# Designing a nanobody against a putative pterin-4-alpha-carbinolamine dehydratase

Target, a putative pterin-4-alpha-carbinolamine dehydratase from Actinomycetes: MSRLLDDEEIARQLRDLPGWERVEGHLVATYESPSFLEAVRLVEWVADEAEQMDHHPFVDIRMARTRWELWTHWRDGITQLDVELAHRIRQRAEATGARVTTAGDADDDGRRRGTPAPGPSTGPR

Starting nanobody, numbered sequentially along the chain: QVQLQESGGGLVQTGGSLRLSCKASGRTSGLGTMAWSRQAPGKQREFVASISLKDGSTYYSGSVKGRFTVSRDNAKETVYLQMNDLKPEDSAVYYCAALLSSFLSDDNEIYLYWGRGTQVTVSS

This is the structural model for those sequences.
């Protein structure tokens, strides 16, 4: 079982994850895919990876954008599993033409009143 | 799934040398770190060495520094552990470990992927 990462360990590893940031104890990034279909395909591919890792993300799809939120629920924090899944998401997203957006810009989607974030995230078992 | 297979273990005399290999297979795209640890009977698993597959940086435990060298062949998705000046206390099962992150760590709890190990026995 992975242990909790401390702040320095997280900061070091985020240097290799452009566009990912720590928000309230979670790793967060948003990708803009070339189309809605490609966004759905990205989610489907990541779902297969998550099943194999037995570690699942929180994901929100809005048109061609996918917002990913990762933490280890039973640890109430960030473990290496979260960082590893972030790398798999990034690698697949980039390979299929998606571009990461900055978290600040993604937060200004103008539709958050009418499309609230899903309920509390569930981490992997 | 990342699968790791160690090879190259065996019996060697004190003062001798041995080269271990660890080949990664499966979903190896973007592997960032590989490492070696060892476990003697009745002891806890001990970190030995690690190497970044991104830039080739290495880190060694104090007990092997100067005698062991870790190296990589990214094209073959393989890392090696060259063990020189072997001593009886180096006898152990040697395990390969890996991460997608290029984070070099001497903490075995960080590594997510592990091989089944290869036995090294150093006779006096």
């Amino acid at each position: 079982m992975s242990r909790l990462l401390d702040d320095e360990e997280i900061a070091r590893q985020l240097r290799d994850l452009p566009g990912w940031e720590r928000v309230e104890g979670h790793l967060v990034a948003t990708y803009e895919s070339p189309s809605f279909l490609e966004a759905v395909r990205l989610v489907e591919w990541v779902a297969d990876e998550a099943e194999q890792m037995d570690h699942h993300p929180f994901v929100d799809i809005r048109m061609a954008r996918t917002r990913w939120e990762l933490w280890t629920h039973w640890r109430d924090g960030i473990t290496q599993l979260d960082v590893e899944l972030a790398h798999r998401i990034r690698q697949r997203a980039e390979a299929t033409g998606a571009r990461v957006t900055t978290a600040g810009d993604a937060d200004d989607d103008g539709r958050r009143r009418g499309t609230p974030a899903p309920g509390p995230s569930t981490g992997p078992r | 799934q990342v699968q790791l297979q160690e090879s190259g273990g065996g019996l060697v005399q004190t003062g001798g040398s041995l080269r271990l290999s660890c080949k990664a297979s499966g979903r190896t795209s973007g592997l960032g770190t590989m490492a070696w640890s060892r476990q003697a009977p009745g002891k806890q698993r001990e970190f030995v060495a690690s190497i970044s597959l991104k830039d080739g940086s290495t880190y060694y435990s104090g007990s092997v520094k100067g005698r062991f060298t870790v190296s990589r062949d990214n094209a073959k998705e393989t890392v090696y552990l060259q063990m020189n000046d072997l001593k009886p206390e180096d006898s152990a099962v040697y395990y390969c470990a890996a991460l997608l992150s290029s984070f070099l760590s001497d903490d075995n709890e960080i590594y997510l992927y592990w091989g089944r190990g290869t036995q090294v026995t150093v006779s006096s």

All structures and effects on binding described here are computed predictions, not measurements.

## 1. K54D+N108L+I110L

The binder's Lys54 (CDR2) and Asn108 (CDR3) make no lasting contact, while its Ile110 (CDR3) rests against target Arg3 and Gln80. For K54D+N108L+I110L, the predicted effect on binding is unfavorable, and the starting design remains the parent sequence.

Asp54 and Leu108 find no partners, and Leu110 keeps Arg3 but loses Gln80. Moving the side chain's branch point may spoil that fit, although the other mutations could contribute.

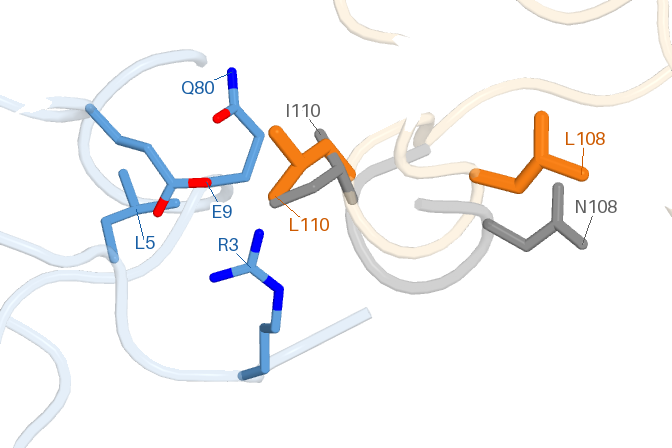
I110L and N108L with target Arg3, Leu5, Glu9 and Gln80, showing old side chains in gray, new ones in orange and target residues in blue. The close-ups each come from a single predicted structure, whose polar contacts are dashed; the discussion ignores those that don't recur across predictions.

## 2. L100M+S101T+D107E

In CDR3, Leu100 lies against target Glu84, His87 and Arg88, and Ser101 hydrogen-bonds to target Gln13. Both also bond to Glu84 through their backbones, while the binder's Asp107 forms a salt bridge with target Arg3. After L100M+S101T+D107E, the binder is predicted to hold the target far more loosely than the parent sequence does.

The variant has no reliable placement and is dropped. Even these conservative mutations alter shape: threonine adds a methyl group near the backbone, and glutamate extends the reach of the charge.

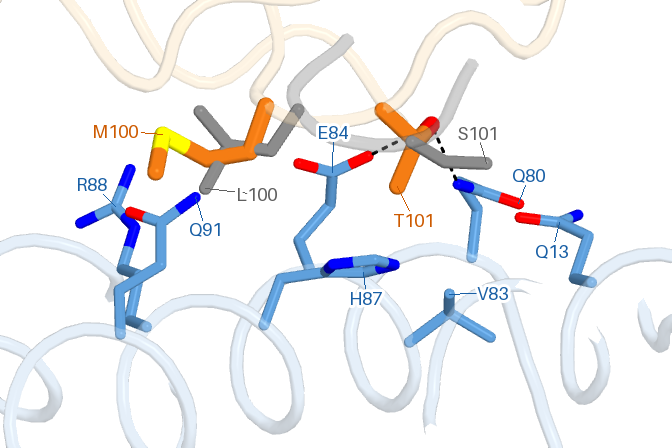
S101T and L100M near target Gln13, Glu84, His87 and Arg88.

## 3. R27G+L100M

The binder's Arg27, in CDR1, forms salt bridges with target Asp48 and Glu49, and its Leu100 covers target Glu84, His87 and Arg88. Under R27G+L100M, the predicted affinity rises, and this variant becomes the parent sequence.

Gly27 gives up the salt bridges, which may be worth little on an exposed surface. Met100 preserves leucine's contacts and also reaches target Gln91, plausibly because it is longer and more flexible. The binder's Tyr113 now leans on target Arg88 too. Neither mutation can claim the gain alone, but methionine's presence here shifts suspicion in variant 2 toward S101T or D107E.

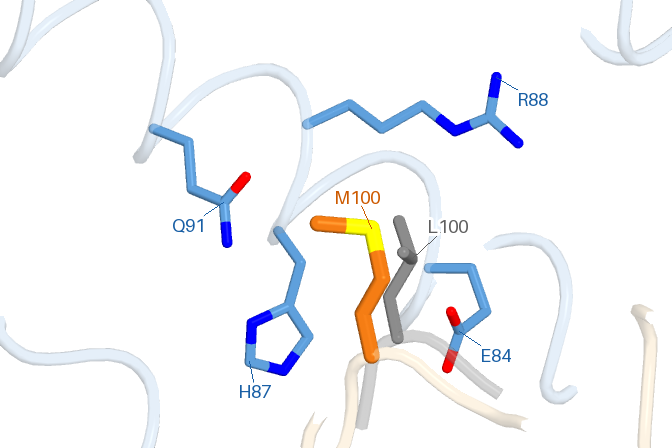
L100M beside target Glu84, His87, Arg88 and Gln91.

## 4. G30S+L99T+M100L

The binder's Gly30 (CDR1) grazes target Gln91, its Leu99 (CDR3) lies against target Gln80 and Glu84, and its Met100 spans target Glu84 to Gln91. G30S+L99T+M100L likely binds more loosely than the parent sequence, according to the prediction, and is set aside.

The binder shifts position. Ser30 still only grazes Gln91, Thr99 hydrogen-bonds to Glu84 but leaves Gln80, and Leu100 loses Glu84. The binder's Ser101 trades its bond with Gln13 for bonds with Gln80 and Glu84, and its Asp107 parts from Arg3. The new polar contacts seem not to repay the disturbed fit.

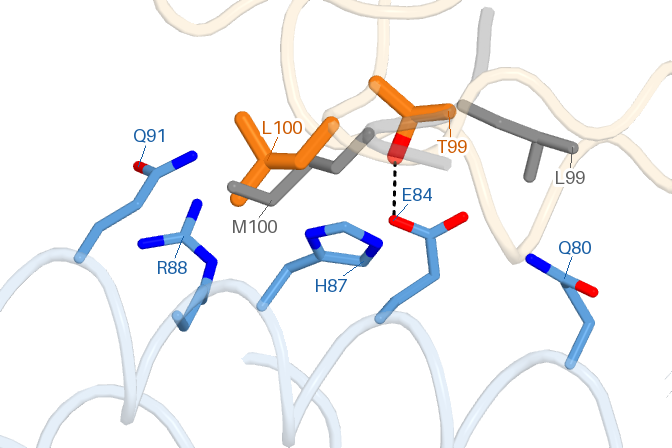
M100L and L99T with target Gln80, Glu84, His87, Arg88 and Gln91.

## 5. L99M+S101P+I110M

The binder's Leu99 and Ile110 both touch target Gln80, and its Ser101 bonds to target Gln13 and Glu84. One would expect the L99M+S101P+I110M variant to bind much more weakly than the parent sequence.

No convincing complex emerges, so the parent stays. Proline is a natural suspect, since it lacks both serine's hydroxyl and a backbone NH, but the two methionines are not cleared.

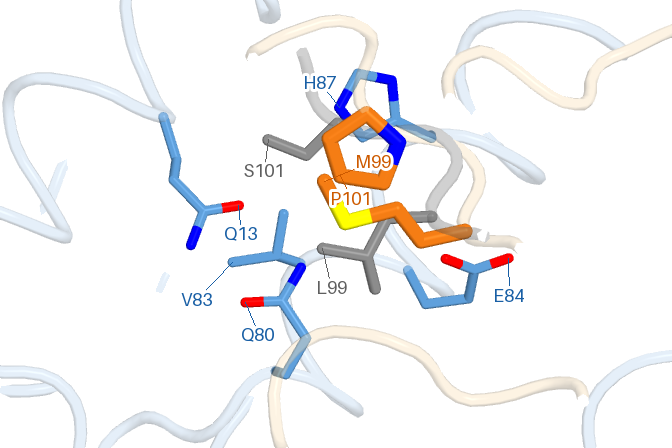
S101P and L99M near target Gln13, Gln80, Glu84 and His87.

## 6. F103L+I110W+Y113I

Within CDR3, Phe103 contacts target Glu9, Arg12 and Gln13, Ile110 contacts target Arg3 and Gln80, and Tyr113 lies against target Arg88 and hydrogen-bonds to it. F103L+I110W+Y113I appears severely detrimental to predicted binding and is discarded.

Its position on the target is uncertain. Isoleucine cannot reproduce tyrosine's hydrogen bond, leucine offers less surface than phenylalanine, and tryptophan may be too large for position 110.

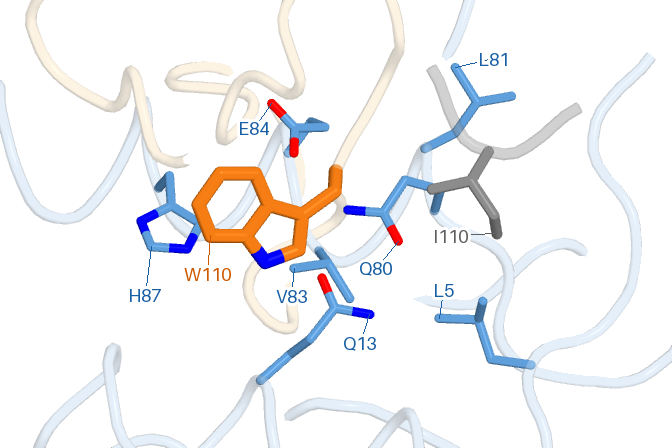
I110W, superimposed on the parent's pose, near target Leu5, Gln80, Leu81 and Glu84.

## 7. M100W+S101L+F103R

The binder's Met100 and Ser101 sit on the target helix bearing Glu84, and its Phe103 meets the helix bearing Arg12 and Gln13. For M100W+S101L+F103R, the computed verdict is strongly unfavorable, leaving the parent sequence in place.

The model cannot dock this variant with confidence. Two larger side chains may crowd the Glu84 helix, and Arg103 could bring a positive charge close to target Arg12.

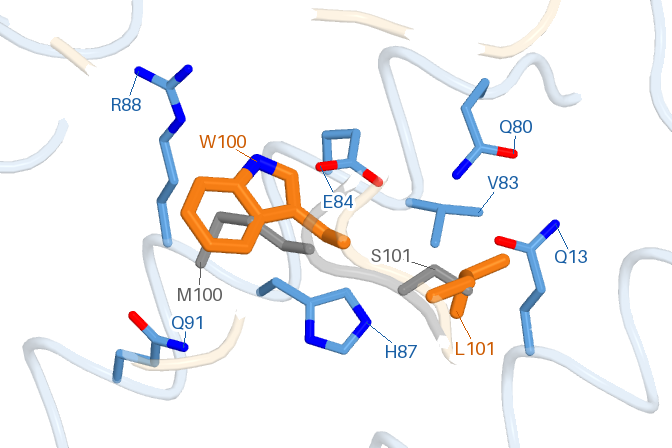
M100W and S101L, overlaid on the parent's pose, with target Gln13, Glu84, His87 and Arg88.

## 8. L99S+S102G+I110F

The binder's Leu99 and Ile110 share contact with target Gln80, while its Ser102 (CDR3) hydrogen-bonds to target Asp16. After L99S+S102G+I110F, the modelled grip on the target is far looser than that of the parent sequence, which is retained.

No dependable binding mode is found. Serine removes nonpolar surface at position 99, glycine removes a hydroxyl and may loosen the loop, and phenylalanine demands more room at 110. Their effects cannot be separated.

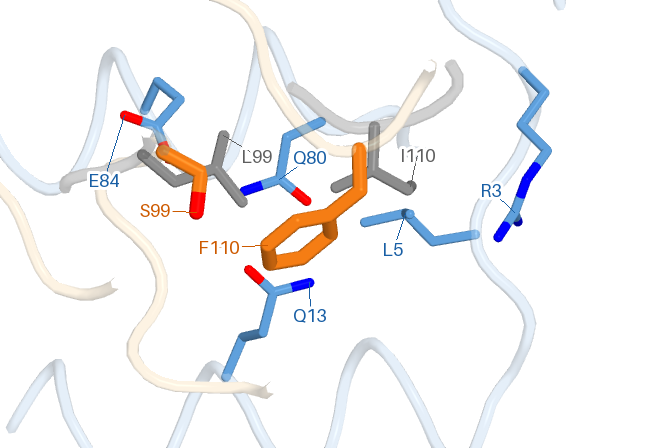
I110F and L99S, placed on the parent's pose, near target Arg3, Gln80 and Glu84.

## 9. S102Q+L112T+Y113D

In CDR3, Ser102 bonds to target Asp16, Leu112 rests on target Gln80, Leu81 and Glu84, and Tyr113 engages target Arg88. Under S102Q+L112T+Y113D, the computed affinity moves upward, and all three mutations enter the parent sequence.

Gln102 makes a backbone hydrogen bond to target Arg12. Thr112 touches target Met53 and hydrogen-bonds to Arg88, which also forms a salt bridge with Asp113. Elsewhere, the binder's Ser101 gains bonds to Gln80 and Glu84, while Leu99 leaves Gln80 and Asp107 loses its salt bridge with Arg3. A hydroxyl and a carboxylate suit arginine well and may explain the gain, though the rearrangement extends across the loop.

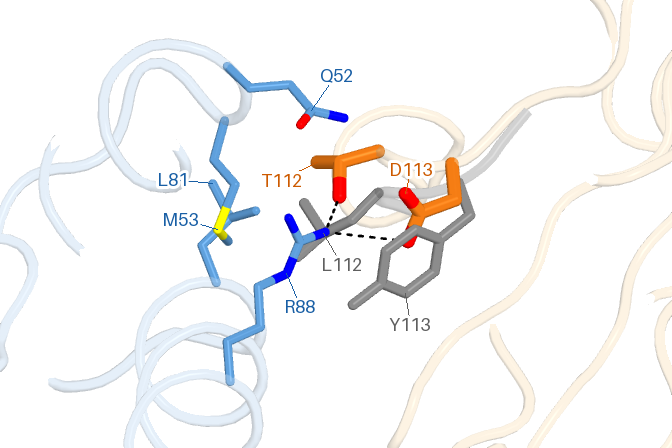
L112T and Y113D with target Gln52, Met53, Leu81 and Arg88, the old binder overlaid on the new pose.

## 10. K54Y+L99N+I110H

The binder's Lys54 has no regular partner, its Leu99 rests on target Glu84, and its Ile110 on target Gln80. K54Y+L99N+I110H is predicted to be a much looser binder than the parent sequence and is not kept.

The complex is too uncertain to yield contacts. Glutamate and glutamine have nonpolar stems that aliphatic residues can cover, and asparagine and histidine may do that job poorly.

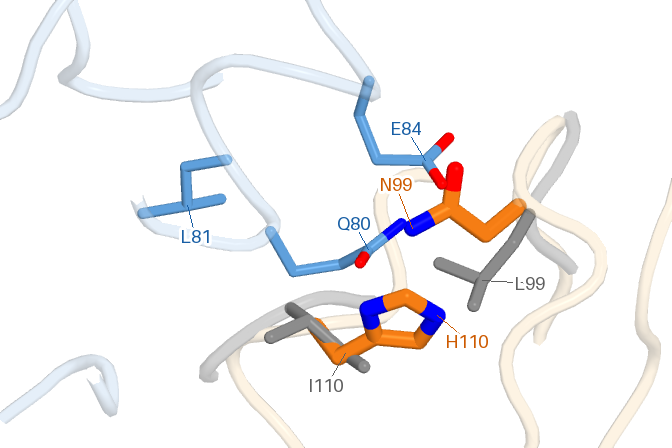
I110H and L99N, superimposed on the parent's pose, beside target Gln80, Leu81 and Glu84.

## 11. S29T+L99V+E109I

The binder's Ser29 (CDR1) brushes target Gln91, its Leu99 touches target Glu84, and its Glu109 (CDR3) lies against target Met1. The S29T+L99V+E109I variant would be expected to bind far more weakly than the parent sequence, which stands.

Again no credible pose results. Every replacement of Leu99 so far, polar or nonpolar, belongs to a poorer variant. Leucine's particular shape may matter, although it never changes alone.

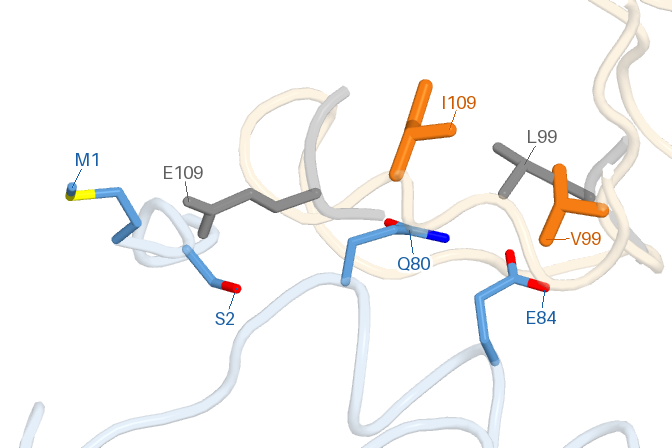
E109I and L99V, laid over the parent's pose, with target Met1, Ser2, Gln80 and Glu84.

## 12. S105P+D113W

The binder's Ser105 (CDR3) makes marginal contact with target Arg3, and its Asp113 pairs with target Arg88. S105P+D113W appears highly detrimental to modelled binding and is rejected.

Trp113 lies against Arg88 without a salt bridge, and Pro105 makes no persistent contact. The binder's Phe103 also loses target Leu5 and Glu9, and its Asp106 loses a salt bridge with Arg3. These losses close to the proline suggest that it distorts the loop.

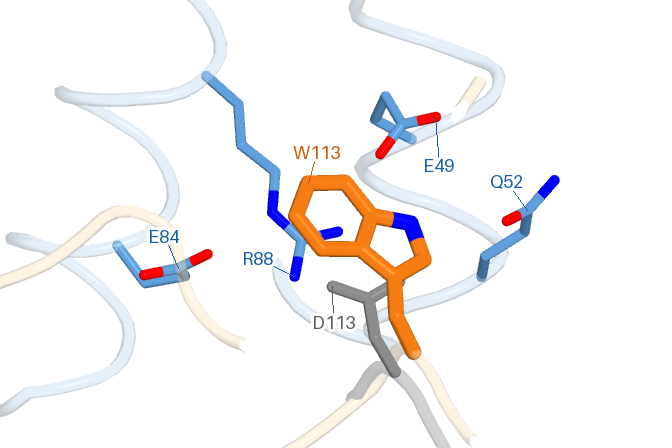
D113W near target Glu49, Gln52, Glu84 and Arg88.

## 13. T112S+D113K

The binder's Thr112 and Asp113 both engage target Arg88, and Thr112 also touches target Met53. For T112S+D113K, the predicted verdict is unfavorable, so the parent sequence is unchanged.

Ser112 keeps Met53 but loses the hydrogen bond, and Lys113 has no stable partner, perhaps because Arg88 repels it. The binder's Ile110 gains contact with target Leu81, apparently too little to offset losing both links to the arginine.

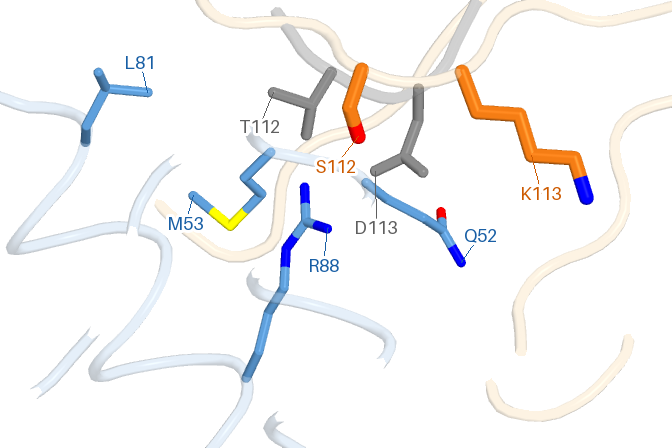
T112S and D113K with target Gln52, Met53, Leu81 and Arg88.

## 14. S105N+E109K+I110Y

The binder's Ser105 skims target Arg3, its Glu109 touches target Met1, and its Ile110 touches target Gln80. After S105N+E109K+I110Y, the binder is expected to hold on less tightly than the parent sequence, and the mutations are dropped.

Asn105 hydrogen-bonds to Gln80, Lys109 keeps Met1, and Tyr110 bonds to the Met1 backbone while covering Gln80 and Leu81. An aromatic ring can therefore fit at 110. However, the binder loses its Ser101 bond to Gln80 and its Asp106 salt bridge with Arg3. With gains and losses mixed, the contacts do not clearly explain the decline.

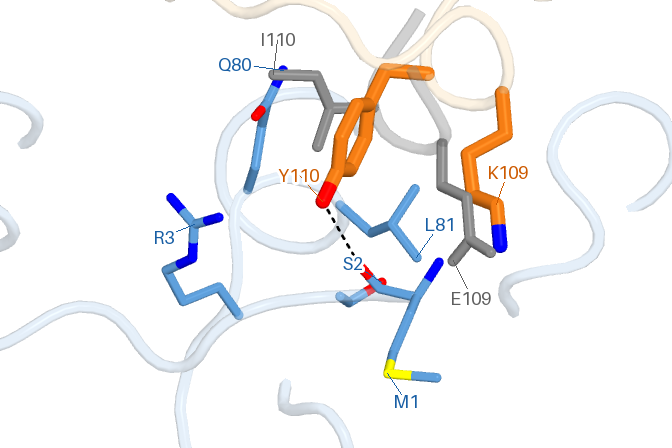
I110Y and E109K beside target Met1, Arg3, Gln80 and Leu81.

## 15. G30S+F103Y+S105G

The binder's Gly30 and Ser105 just reach target Gln91 and Arg3, respectively, while its Phe103 contacts target Leu5, Glu9, Gln13 and Gln80. Under G30S+F103Y+S105G, predicted affinity increases, making this the parent sequence.

Ser30 settles against Gln91, Tyr103 retains only Gln80, and Gly105 has no lasting contact. The binder's Gln102 gains backbone hydrogen bonds to Gln13 and Gln80, and its Ser101 now touches target His87. Glycine's flexibility may help the loop seat itself, though no mutation is isolated. The salt bridge from Asp113 to target Arg88 disappears, so that pairing seems dispensable here.

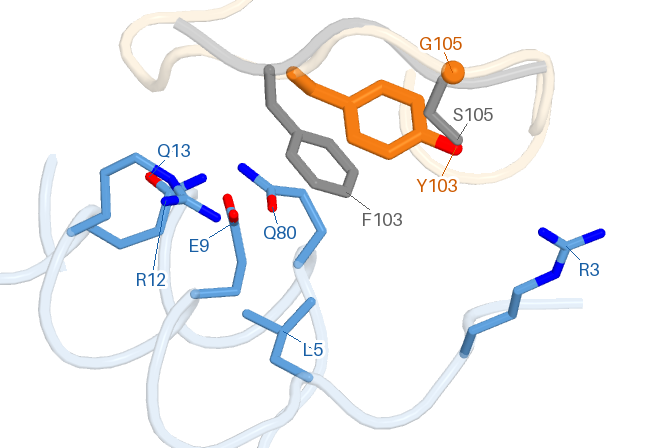
F103Y and S105G among target Arg3, Leu5, Glu9, Gln13 and Gln80.

## 16. S101Y+D107S

The binder's Ser101 hydrogen-bonds to target Gln80 and Glu84 and touches His87, while its Asp107 bonds to the backbone of target Ser2. S101Y+D107S is predicted to bind far more loosely than the parent sequence and is not adopted.

The variant cannot be placed reliably. Tyrosine has a hydroxyl, but holds it much farther out than serine does. Together with the threonine, proline and leucine variants, this suggests a tight polar site at 101, although D107S may share the blame.

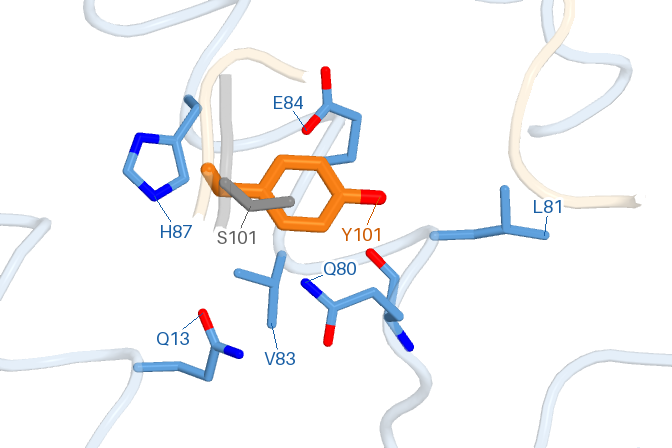
S101Y, overlaid on the parent's pose, near target Gln13, Gln80, Glu84 and His87.

## What this target wants from a binder

Variant 15 is the best design, with a confidently modelled interface and far better predicted binding than the start. It carries R27G+G30S+L100M+S102Q+F103Y+S105G+L112T+Y113D.

Final sequence: QVQLQESGGGLVQTGGSLRLSCKASGGTSSLGTMAWSRQAPGKQREFVASISLKDGSTYYSGSVKGRFTVSRDNAKETVYLQMNDLKPEDSAVYYCAALMSQYLGDDNEIYTDWGRGTQVTVSS

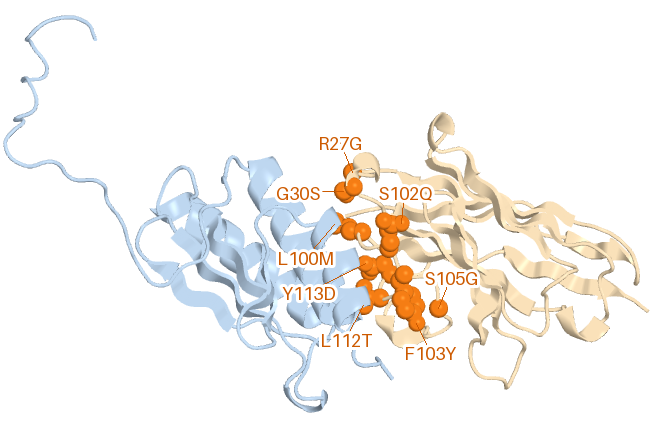
The final complex, with the target in pale blue, the binder in pale orange and side chains that differ from the start as orange spheres.

The predictions favor a CDR3 laid along the target helix from Gln80 to Gln91. At its core, the binder has leucine at 99 against Glu84, flexible methionine at 100 across His87, Arg88 and Gln91, and a small serine at 101 bonding to Gln80 and Glu84. The backbone from 100 to 102 adds hydrogen bonds to target Glu84, Gln80 and Gln13.

Around this core, the favored binder places Tyr103 and Ile110 against target Gln80, and Thr112 against target Met53 with a hydrogen bond to Arg88. Its Asp107 and Glu109 bond to the target's N-terminal backbone, its Ser30 touches Gln91, and its framework Gln1 bonds to Glu49. Aspartate is the preferred residue at 113, even without a lasting salt bridge.

The predictions discourage replacing the binder's Leu99, Ser101 or Ile110, putting proline at 101 or 105, and placing a positive charge at 113 near target Arg88. Because mutations always come in groups, these preferences remain inferences.